The starting design is a 70-residue helical minibinder that lays its second and third helices against a bacterial AraC family transcriptional regulator.

Target sequence: MIESIEDLRHWFAASGVADLVDSCMGPLPRSKAAFGRWSDDQPDHAIRTVSPHPGSYRLSLMLEPLEARIWVDRRPVWGGMIPAHRFRICPPSEQGQWSRLSSCDIVNIFIPIELVDQLALLRGDLPTPTPTLGAQTFVQDRMVVDLVHKMLDAQSMAGALAREACDGLMTTLVCYLLEHHSKPADQIQLSGLAGVRLRRVLKYIAESSAESLPNAELAEMCGMSEAHFSREFRRAVGLPPHQYMMKQRLERACAALLSDDARIVDIAGQCGFADASHFSRAFSNQYGMSPTTFRHQRRAHN

Starting binder: NELVDMLKKAYNSDDDDEYNEAQLAYLENRGITDAKEQFYISEKIADVLEEADSEDEAEELAEELAEELS

Co-folded model of the target and the binder:
């Protein structure tokens, strides 16, 4: 989770490019998004692991052509030249490696899942599986490129105006990504032996209202080591198990808040939260408003 | 044989870095050095891993793929 400028700098350092960062900014005031630009005029043929970014999508935009090899888990994503102004969106759970075979000039944008979920609530009816952002290949989209360039330009403004301007552009970008570069959240990829075994865990999660099990117990349920389970769950679902379970609970809570006159404390219990305070904090962290405000606001709009 | 050994290890291992480095070395030792060609062949290897329902099936598919690549 990127919660400070130091977390952002640490991500670049763990990715081996700290000395190559040209600029970075974030978390931004309202969106909590962050971004940085880095470049190298030399190739680096070593295979490097991309640092994890839990809780955020990562958009990577190539400002110049880049020749690269890219893997996610063990599946190749790309080999060869990527034209300038193409981008890819990496889910929060992605485990990736790459090598760069040319110079590069790259913008990385970290978009919190909570921001996506907050903005997705504006699109339509509930209950809905919250959509996920995704671009599996390097995509060309002039609007995305233009917005990223405008954020880079705005970064040059003085003081707090830069952060506010970038924040507005970030919100615009995420709205655009939701409309043009998103998928329904129910696209779970279950294949192979691991996919068959994961069905038990997914069924358990769908039928369980109350308890969060440790990853070790979930792995045992499907006959896997904890490391193997975590990898296969992230590959199939796109989120770590605990984040997926929390997201499922909160989506059920949204449905209950709109269709049920039950007290907030009763909805919290029905969705597996220990008390109303814990529920209200988790809900507010995910959706940017209290459960009470959500209920009143959504009922007023309907 | 080498491909088969890599795929058997990959099917049960959690070390993606080691696997990706070994796969790349395998391709380069066979004279496949172009990144786009490496990508194409690596996709076929990944398809084998994703299609297999057991370690034994992965081995069989890997042997077939290894013959195609010779």
């Amino acid at each position: 989770m990127i919660e400070s400028i130091e977390d952002l700098r640490h991500w670049f350092a763990a990715s081996g490019v700290a000395d190559l960062v040209d600029s970075c900014m974030g978390p931004l005031p309202r969106s909590k998004a962050a971004f940085g630009r880095w470049s190298d005029d030399q190739p680096d043929h070593a295979i490097r692991t991309v640092s994890p970014h839990p809780g955020s999508y990562r958009l990577s935009l190539m400002l110049e052509p880049l020749e690269a090899r890219i893997w996610v888990d063990r599946r190749p994503v790309w080999g060869g030249m990527i034209p300038a102004h193409r981008f890819r969106i990496c889910p929060p759970s992605e485990q990736g490696q790459w090598s760069r075979l040319s110079s590069c000039d790259i913008v990385n944008i970290f978009i919190p899942i909570e921001l996506v979920d907050q903005l997705a609530l504006l699109r339509g009816d509930l209950p809905t599986p919250t959509p996920t952002l995704g671009a599996q290949t390097f995509v060309q989209d002039r609007m995305v490129v233009d917005l990223v360039h405008k954020m880079l330009d705005a970064q040059s403004m003085a003081g707090a105006l830069a952060r506010e301007a970038c924040d507005g552009l970030m919100t615009t970008l995420v709205c655009y990504l939701l409309e043009h570069h998103s998928k329904p959240a129910d696209q779970i990829q279950l294949s192979g032996l691991a996919g068959v075994r994961l069905r038990r865990v997914l069924k358990y999660i769908a039928e369980s209202s109350a308890e969060s099990l440790p990853n070790a117990e979930l792995a045992e349920m499907c006959g896997m080591s904890e490391a193997h389970f975590s990898r296969e769950f992230r590959r199939a679902v796109g989120l770590p198990p605990h984040q997926y379970m929390m997201k499922q609970r909160l989506e059920r809570a949204c449905a209950a808040l709109l269709s049920d006159d039950a007290r907030i404390v009763d909805i919290a219990g029905q969705c597996g939260f220990a008390d109303a305070s814990h529920f209200s904090r988790a809900f507010s962290n995910q959706y940017g408003m209290s459960p009470t405000t959500f209920r009143h606001q959504r009922r007023a709009h309907n | 044989n080498e491909l088969v050994d890599m795929l058997k290890k990959a099917y049960n291992s959690d070390d993606d870095d080691e696997y990706n480095e070994a796969q790349l070395a395998y391709l380069e030792n066979r004279g496949i050095t172009d990144a786009k060609e490496q990508f194409y062949i690596s996709e076929k290897i990944a398809d084998v891993l994703e299609e297999a329902d057991s370690e034994d099936e992965a081995e069989e598919l890997a042997e077939e793929l290894a013959e195609e690549l010779s």

Helix 2 meets target I47, R69, W71 and Q97, while helix 3 follows the target from R75 to G79. Target R74 hydrogen-bonds to the binder's backbone near the end of helix 1. Every structure here, and every verdict on whether binding rises, falls or holds, is computed rather than measured.

## Variant 1: N20->I

Binder N20, in helix 2, rests against target W71 and hydrogen-bonds to Q97. What does N20->I do by trading that amide for a hydrocarbon?

Result: The variant ranks better and becomes the running best. I20 touches both target residues, and binder A35 meets target R69 as binder E28 loses its salt bridge there. Nonpolar contact with the tryptophan probably outweighs the hydrogen bond.

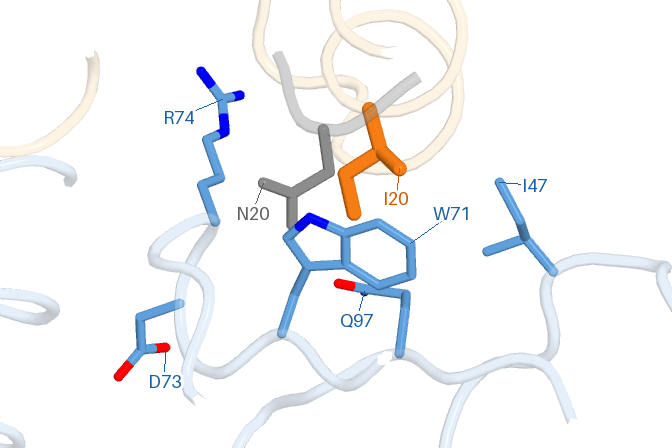
N20->I, with the old side chain gray, the new one orange, and target I47, W71, R74 and Q97 blue. Throughout, dashed lines are the polar contacts of just the one model drawn; only those that persist from model to model count as bonds in the text.

## Variant 2: K9->Q and D15->N

Binder K9 in helix 1 has no stable target contact, and loop residue D15 only grazes target R74. Does neutralizing both matter?

Result: The pair is predicted to be tolerated, and the running best stands. Q9 stays clear and N15 still grazes the arginine, suggesting that these charges are peripheral.

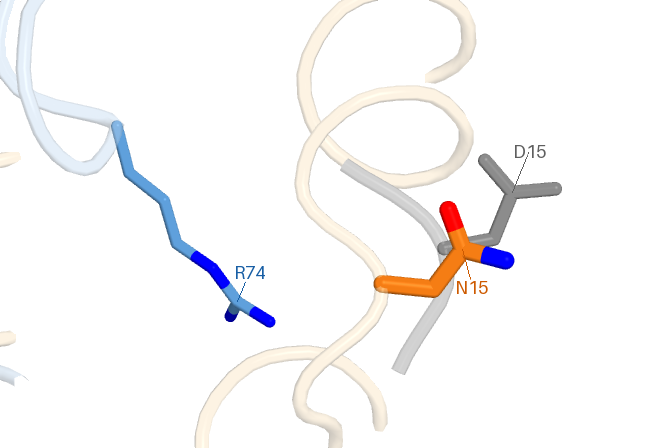
D15->N beside target R74.

## Variant 3: D16->W

Binder D16, early in helix 2, lies against target R74 in a salt bridge. How does a tryptophan compare?

Result: It ranks about the same and is not kept. W16 contacts target W71, R74 and Q97 in a shifted pose, so added surface may offset the lost charge pair.

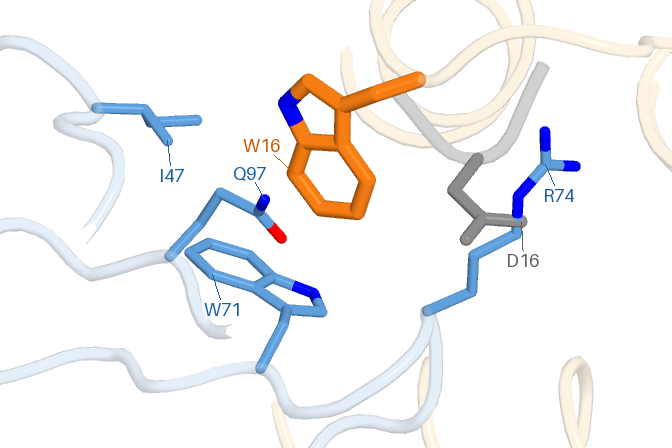
D16->W with target I47, W71, R74 and Q97.

## Variant 4: D16->Y

What if tyrosine instead replaces binder D16 and its salt bridge to target R74?

Result: This substitution is predicted to be damaging, so D16 stays. Y16 touches target D73, R74, Q95 and Q97 and hydrogen-bonds to R235, which loses its salt bridge with binder E50. That exchange may be the cost, though the contacts do not clearly explain why the two aromatics differ.

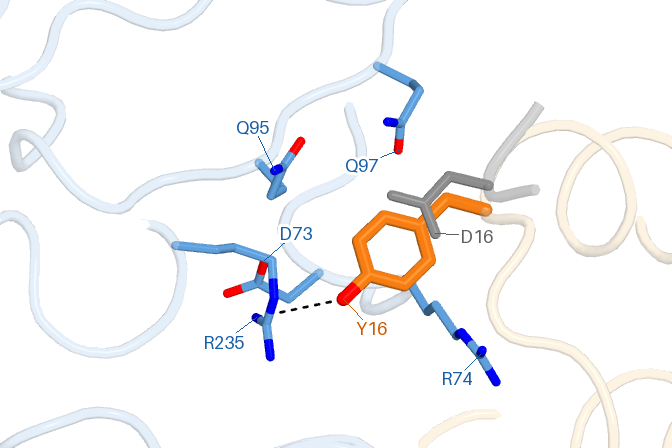
D16->Y near target D73, R74, Q95, Q97 and R235, with the old binder overlaid on the new pose.

## Variant 5: K36->G

Binder K36, in helix 3, just brushes target G79 and G80. What follows from removing its side chain?

Result: The ranking holds steady, and K36 is retained. Glycine brushes the same residues, so the lysine apparently adds little to the interface.

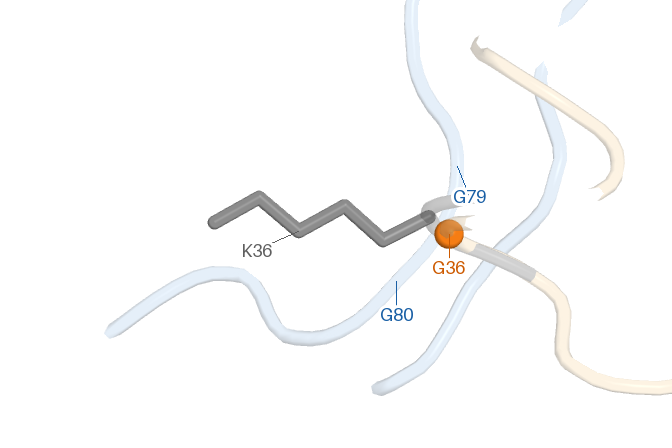
K36->G beside target G79 and G80.

## Variant 6: A46->W

Binder A46, in helix 3, sits against target R75. What happens with a much larger side chain?

Result: Tryptophan is predicted to be tolerated but is not adopted. It spreads over target R74, R75 and P76, while binder D47 loses its salt bridge to R75 and binder E50 its packing there. Gains and losses plausibly cancel.

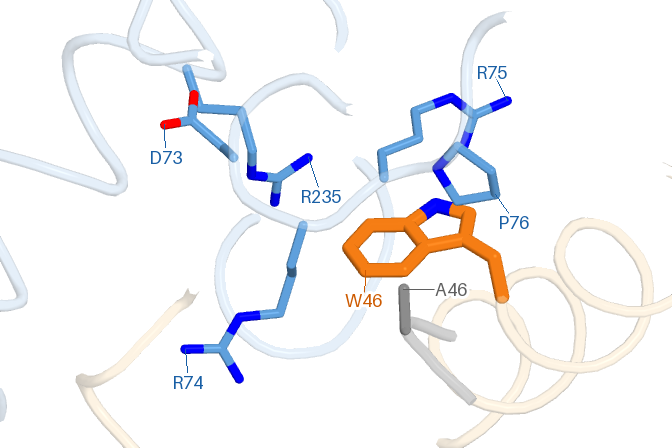
A46->W among target D73, R74, R75, P76 and R235.

## Variant 7: E50->D

Binder E50, in helix 3, forms salt bridges with target R75 and R235, close to the like-charged target E232. Does shortening this acid matter?

Result: The variant ranks level with the running best, which is unchanged. D50 remains near target E232 and pairs only with R75, suggesting that the R235 bridge is dispensable here.

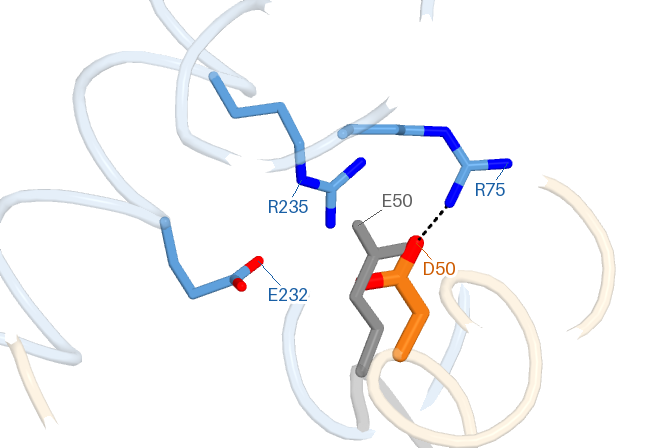
E50->D with target R75, E232 and R235.

## Variant 8: Q23->T

Binder Q23, in helix 2, makes glancing contact with target W71. How does the shorter, branched threonine fare?

Result: Q23->T is predicted to be advantageous and joins I20 in the running best. T23 has no lasting target contact, but binder D14 gains a salt bridge to target R231, and binder L24 regains contact with target R69. The benefit may be indirect, through how the helix settles.

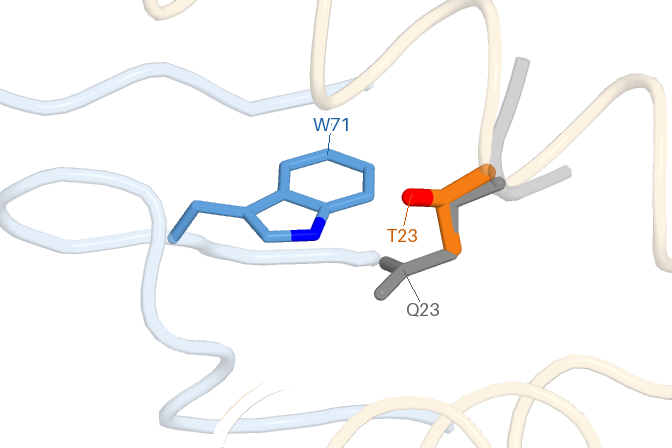
Q23->T beside target W71.

## Variant 9: L3->M

Binder L3, in helix 1, makes no consistent contact with the target. Does methionine there make a difference?

Result: The variant ranks worse and is dropped. M3 also stays off the target, yet binder D17 loses its hydrogen bond to target Q97, and binder L24 leaves target R69. Altered packing within the binder is possible, but no direct contact explains the outcome.

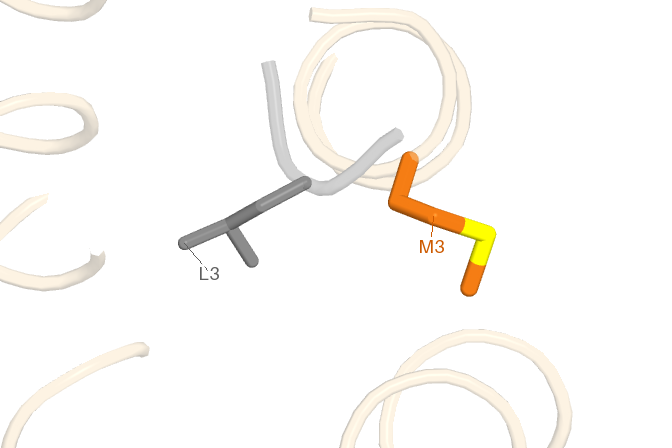
L3->M, with no target residue near enough to draw.

## Variant 10: Y19->W and F39->S

Binder Y19 in helix 2 leans on target R74, and binder F39 in helix 3 covers target P76 through G79. What comes of enlarging one ring and removing the other?

Result: The pair is predicted to be severely damaging and is discarded. No reliable pose emerges, so new contacts cannot be read. Losing the phenylalanine's broad contact is a plausible cause, but neither substitution is tested alone.

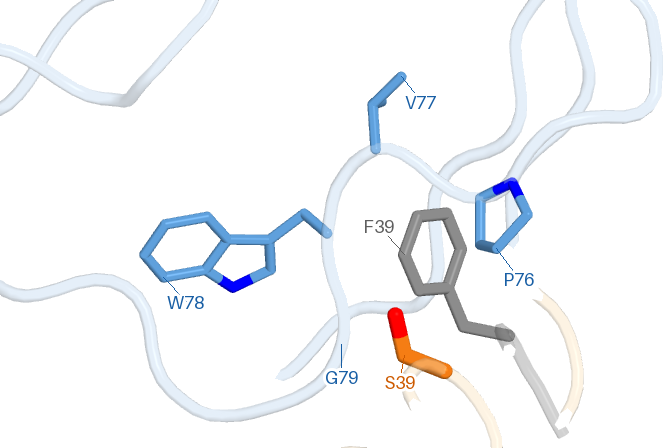
F39->S with target P76, V77, W78 and G79.

## Variant 11: A10->E

Binder A10, in helix 1, hydrogen-bonds through its backbone to target R74. What does an acid do so near that arginine?

Result: The ranking hardly moves, and alanine stays. E10 keeps the backbone bond without forming a salt bridge. Opposite charges can evidently be neighbors without pairing.

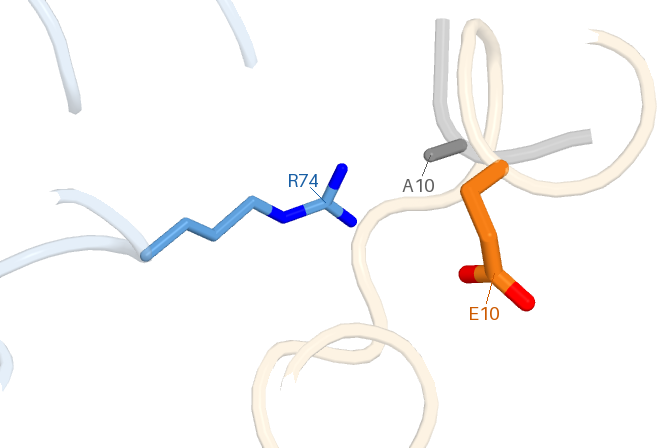
A10->E beside target R74.

## Variant 12: I20->F

Binder I20 now nestles among target I47, W71, R74 and Q97. How does this patch receive a phenylalanine?

Result: It ranks far worse, and I20 remains. F20 touches the same residues, but the pose shifts, breaking binder A10's backbone bond to target R74 and binder D14's salt bridge to target R231. The ring is probably too bulky for the earlier seating.

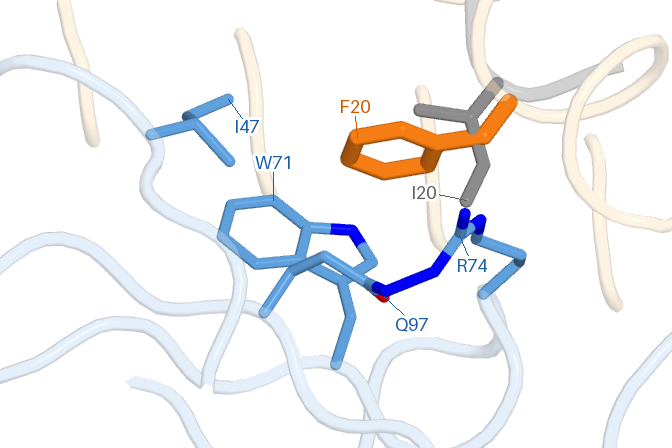
I20->F among target I47, W71, R74 and Q97, with the old binder overlaid on the new pose.

## Variant 13: L24->D

Binder L24, in helix 2, lies against target I47, R69 and W71. How does aspartate suit this mix of charged and nonpolar neighbors?

Result: The substitution is predicted to be damaging and is set aside. D24 forms a salt bridge with target R69 but gives up the leucine's packing. The charge pair apparently cannot repay the lost hydrophobic contact.

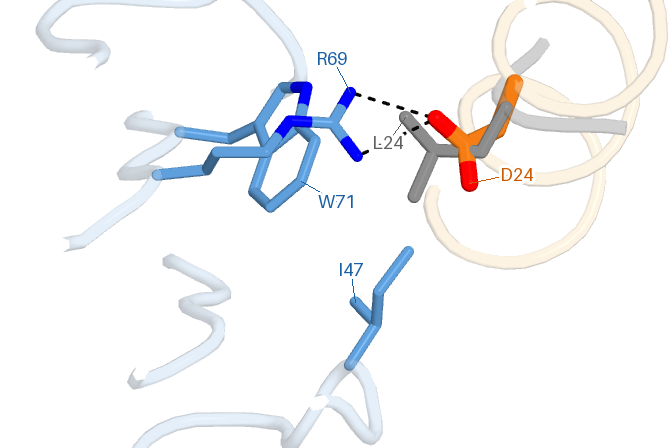
L24->D with target I47, R69 and W71.

## Variant 14: I20->P and D47->E

Binder I20 contacts target I47, W71, R74 and Q97, while binder D47 in helix 3 pairs with target R75. What do a proline and a longer acid do together?

Result: The variant ranks far worse, and neither is kept. P20 reaches only target W71 and Q97, and E47 has no stable partner. Proline may also distort helix 2, although the two effects cannot be separated.

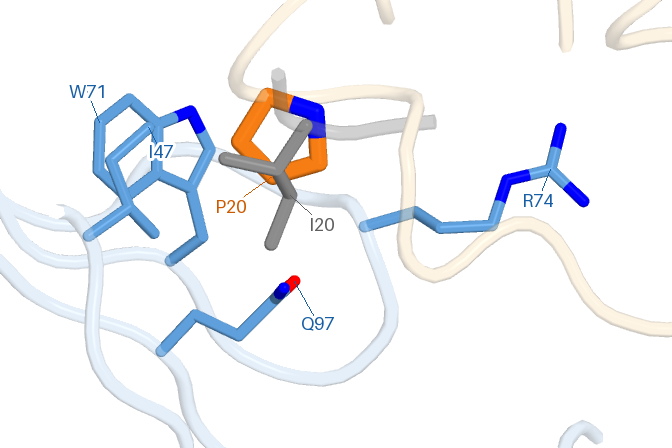
I20->P among target I47, W71, R74 and Q97.

## Variant 15: A10->Q

Binder A10 offers its backbone to target R74. Does a long, neutral, polar side chain alter things?

Result: Glutamine is predicted to be tolerated, leaving the running best as it is. Q10 makes the same backbone bond, which seems indifferent to the side chain.

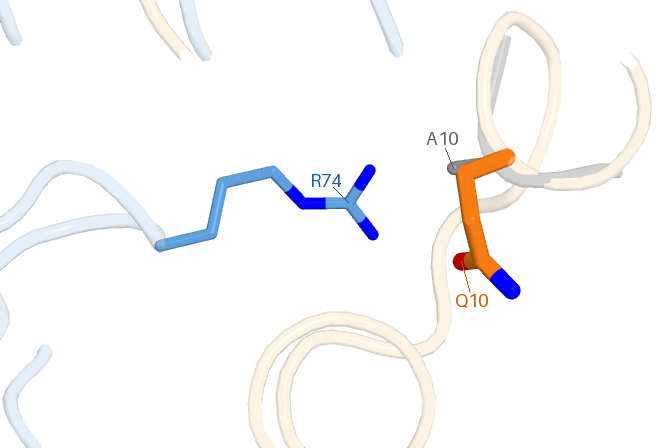
A10->Q beside target R74.

## Variant 16: A10->Y and A58->V

Binder A10 has its backbone bond to target R74, while binder A58 in helix 4 lies off the interface. What if both alanines grow?

Result: The pair ranks better, and both enter the running best. Y10 keeps the backbone bond, and V58 remains away from the target. Binder D16 takes over from D14 in pairing with target R231 and is no longer near the like-charged target D73. Reduced repulsion may help, but neither substitution can be credited alone.

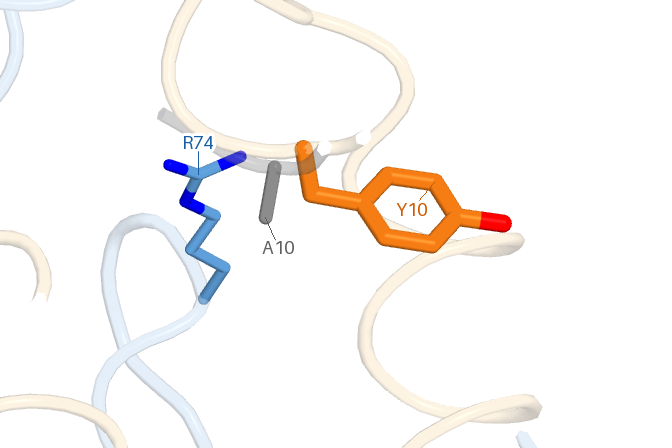
A10->Y beside target R74.

## Variant 17: E43->K and L49->R

In helix 3, binder E43 rests on target P76, and binder L49 skims target R74 and H228. What is the effect of making both positive?

Result: Together they are predicted to be damaging and are not retained. K43 still touches target P76, while R49 contacts target R74, near its positive charge and that of R231. Repulsion is a likely contributor, though each substitution's share is unknown.

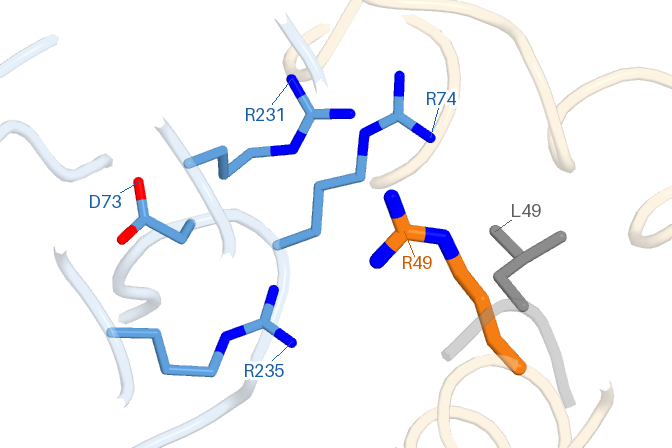
L49->R with target D73, R74, R231 and R235.

## The design and its target

The overall best is variant 16, carrying A10->Y, N20->I, Q23->T and A58->V. It ranks far better than the start, with a confidently predicted interface.

Final binder: NELVDMLKKYYNSDDDDEYIEATLAYLENRGITDAKEQFYISEKIADVLEEADSEDEVEELAEELAEELS

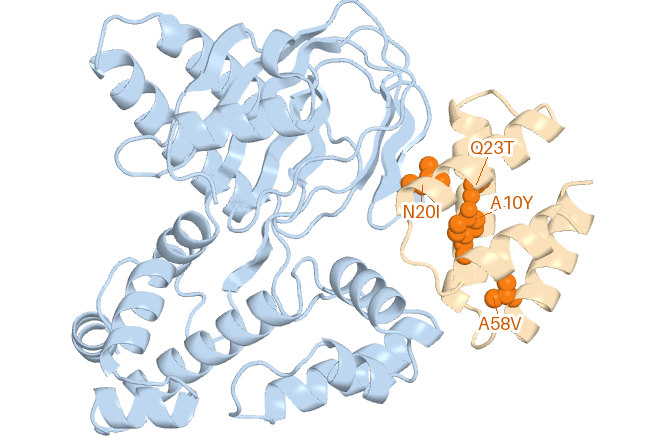
The final complex, with the target pale blue, the binder pale orange and the substituted side chains as orange spheres.

The predictions favor medium-sized hydrophobic side chains at binder positions 20 and 24, against target I47 and W71. They also favor keeping the aromatics Y19 and F39, tested only together, against target R74 and the P76 to G79 stretch respectively. Threonine at 23 and the Y10 and V58 pair appear to help indirectly, with position 10 holding target R74 through its backbone in every form tried.

Around this core, binder acids D16, D47, E50 and D53 pair with target arginines R231, R75 and R197, and positions 36, 46 and 50 allow some variation. The predictions argue against phenylalanine at 20, aspartate at 24, tyrosine at 16, methionine at 3, and P20 combined with E47. They also disfavor making both 43 and 49 positive beside this arginine-rich surface.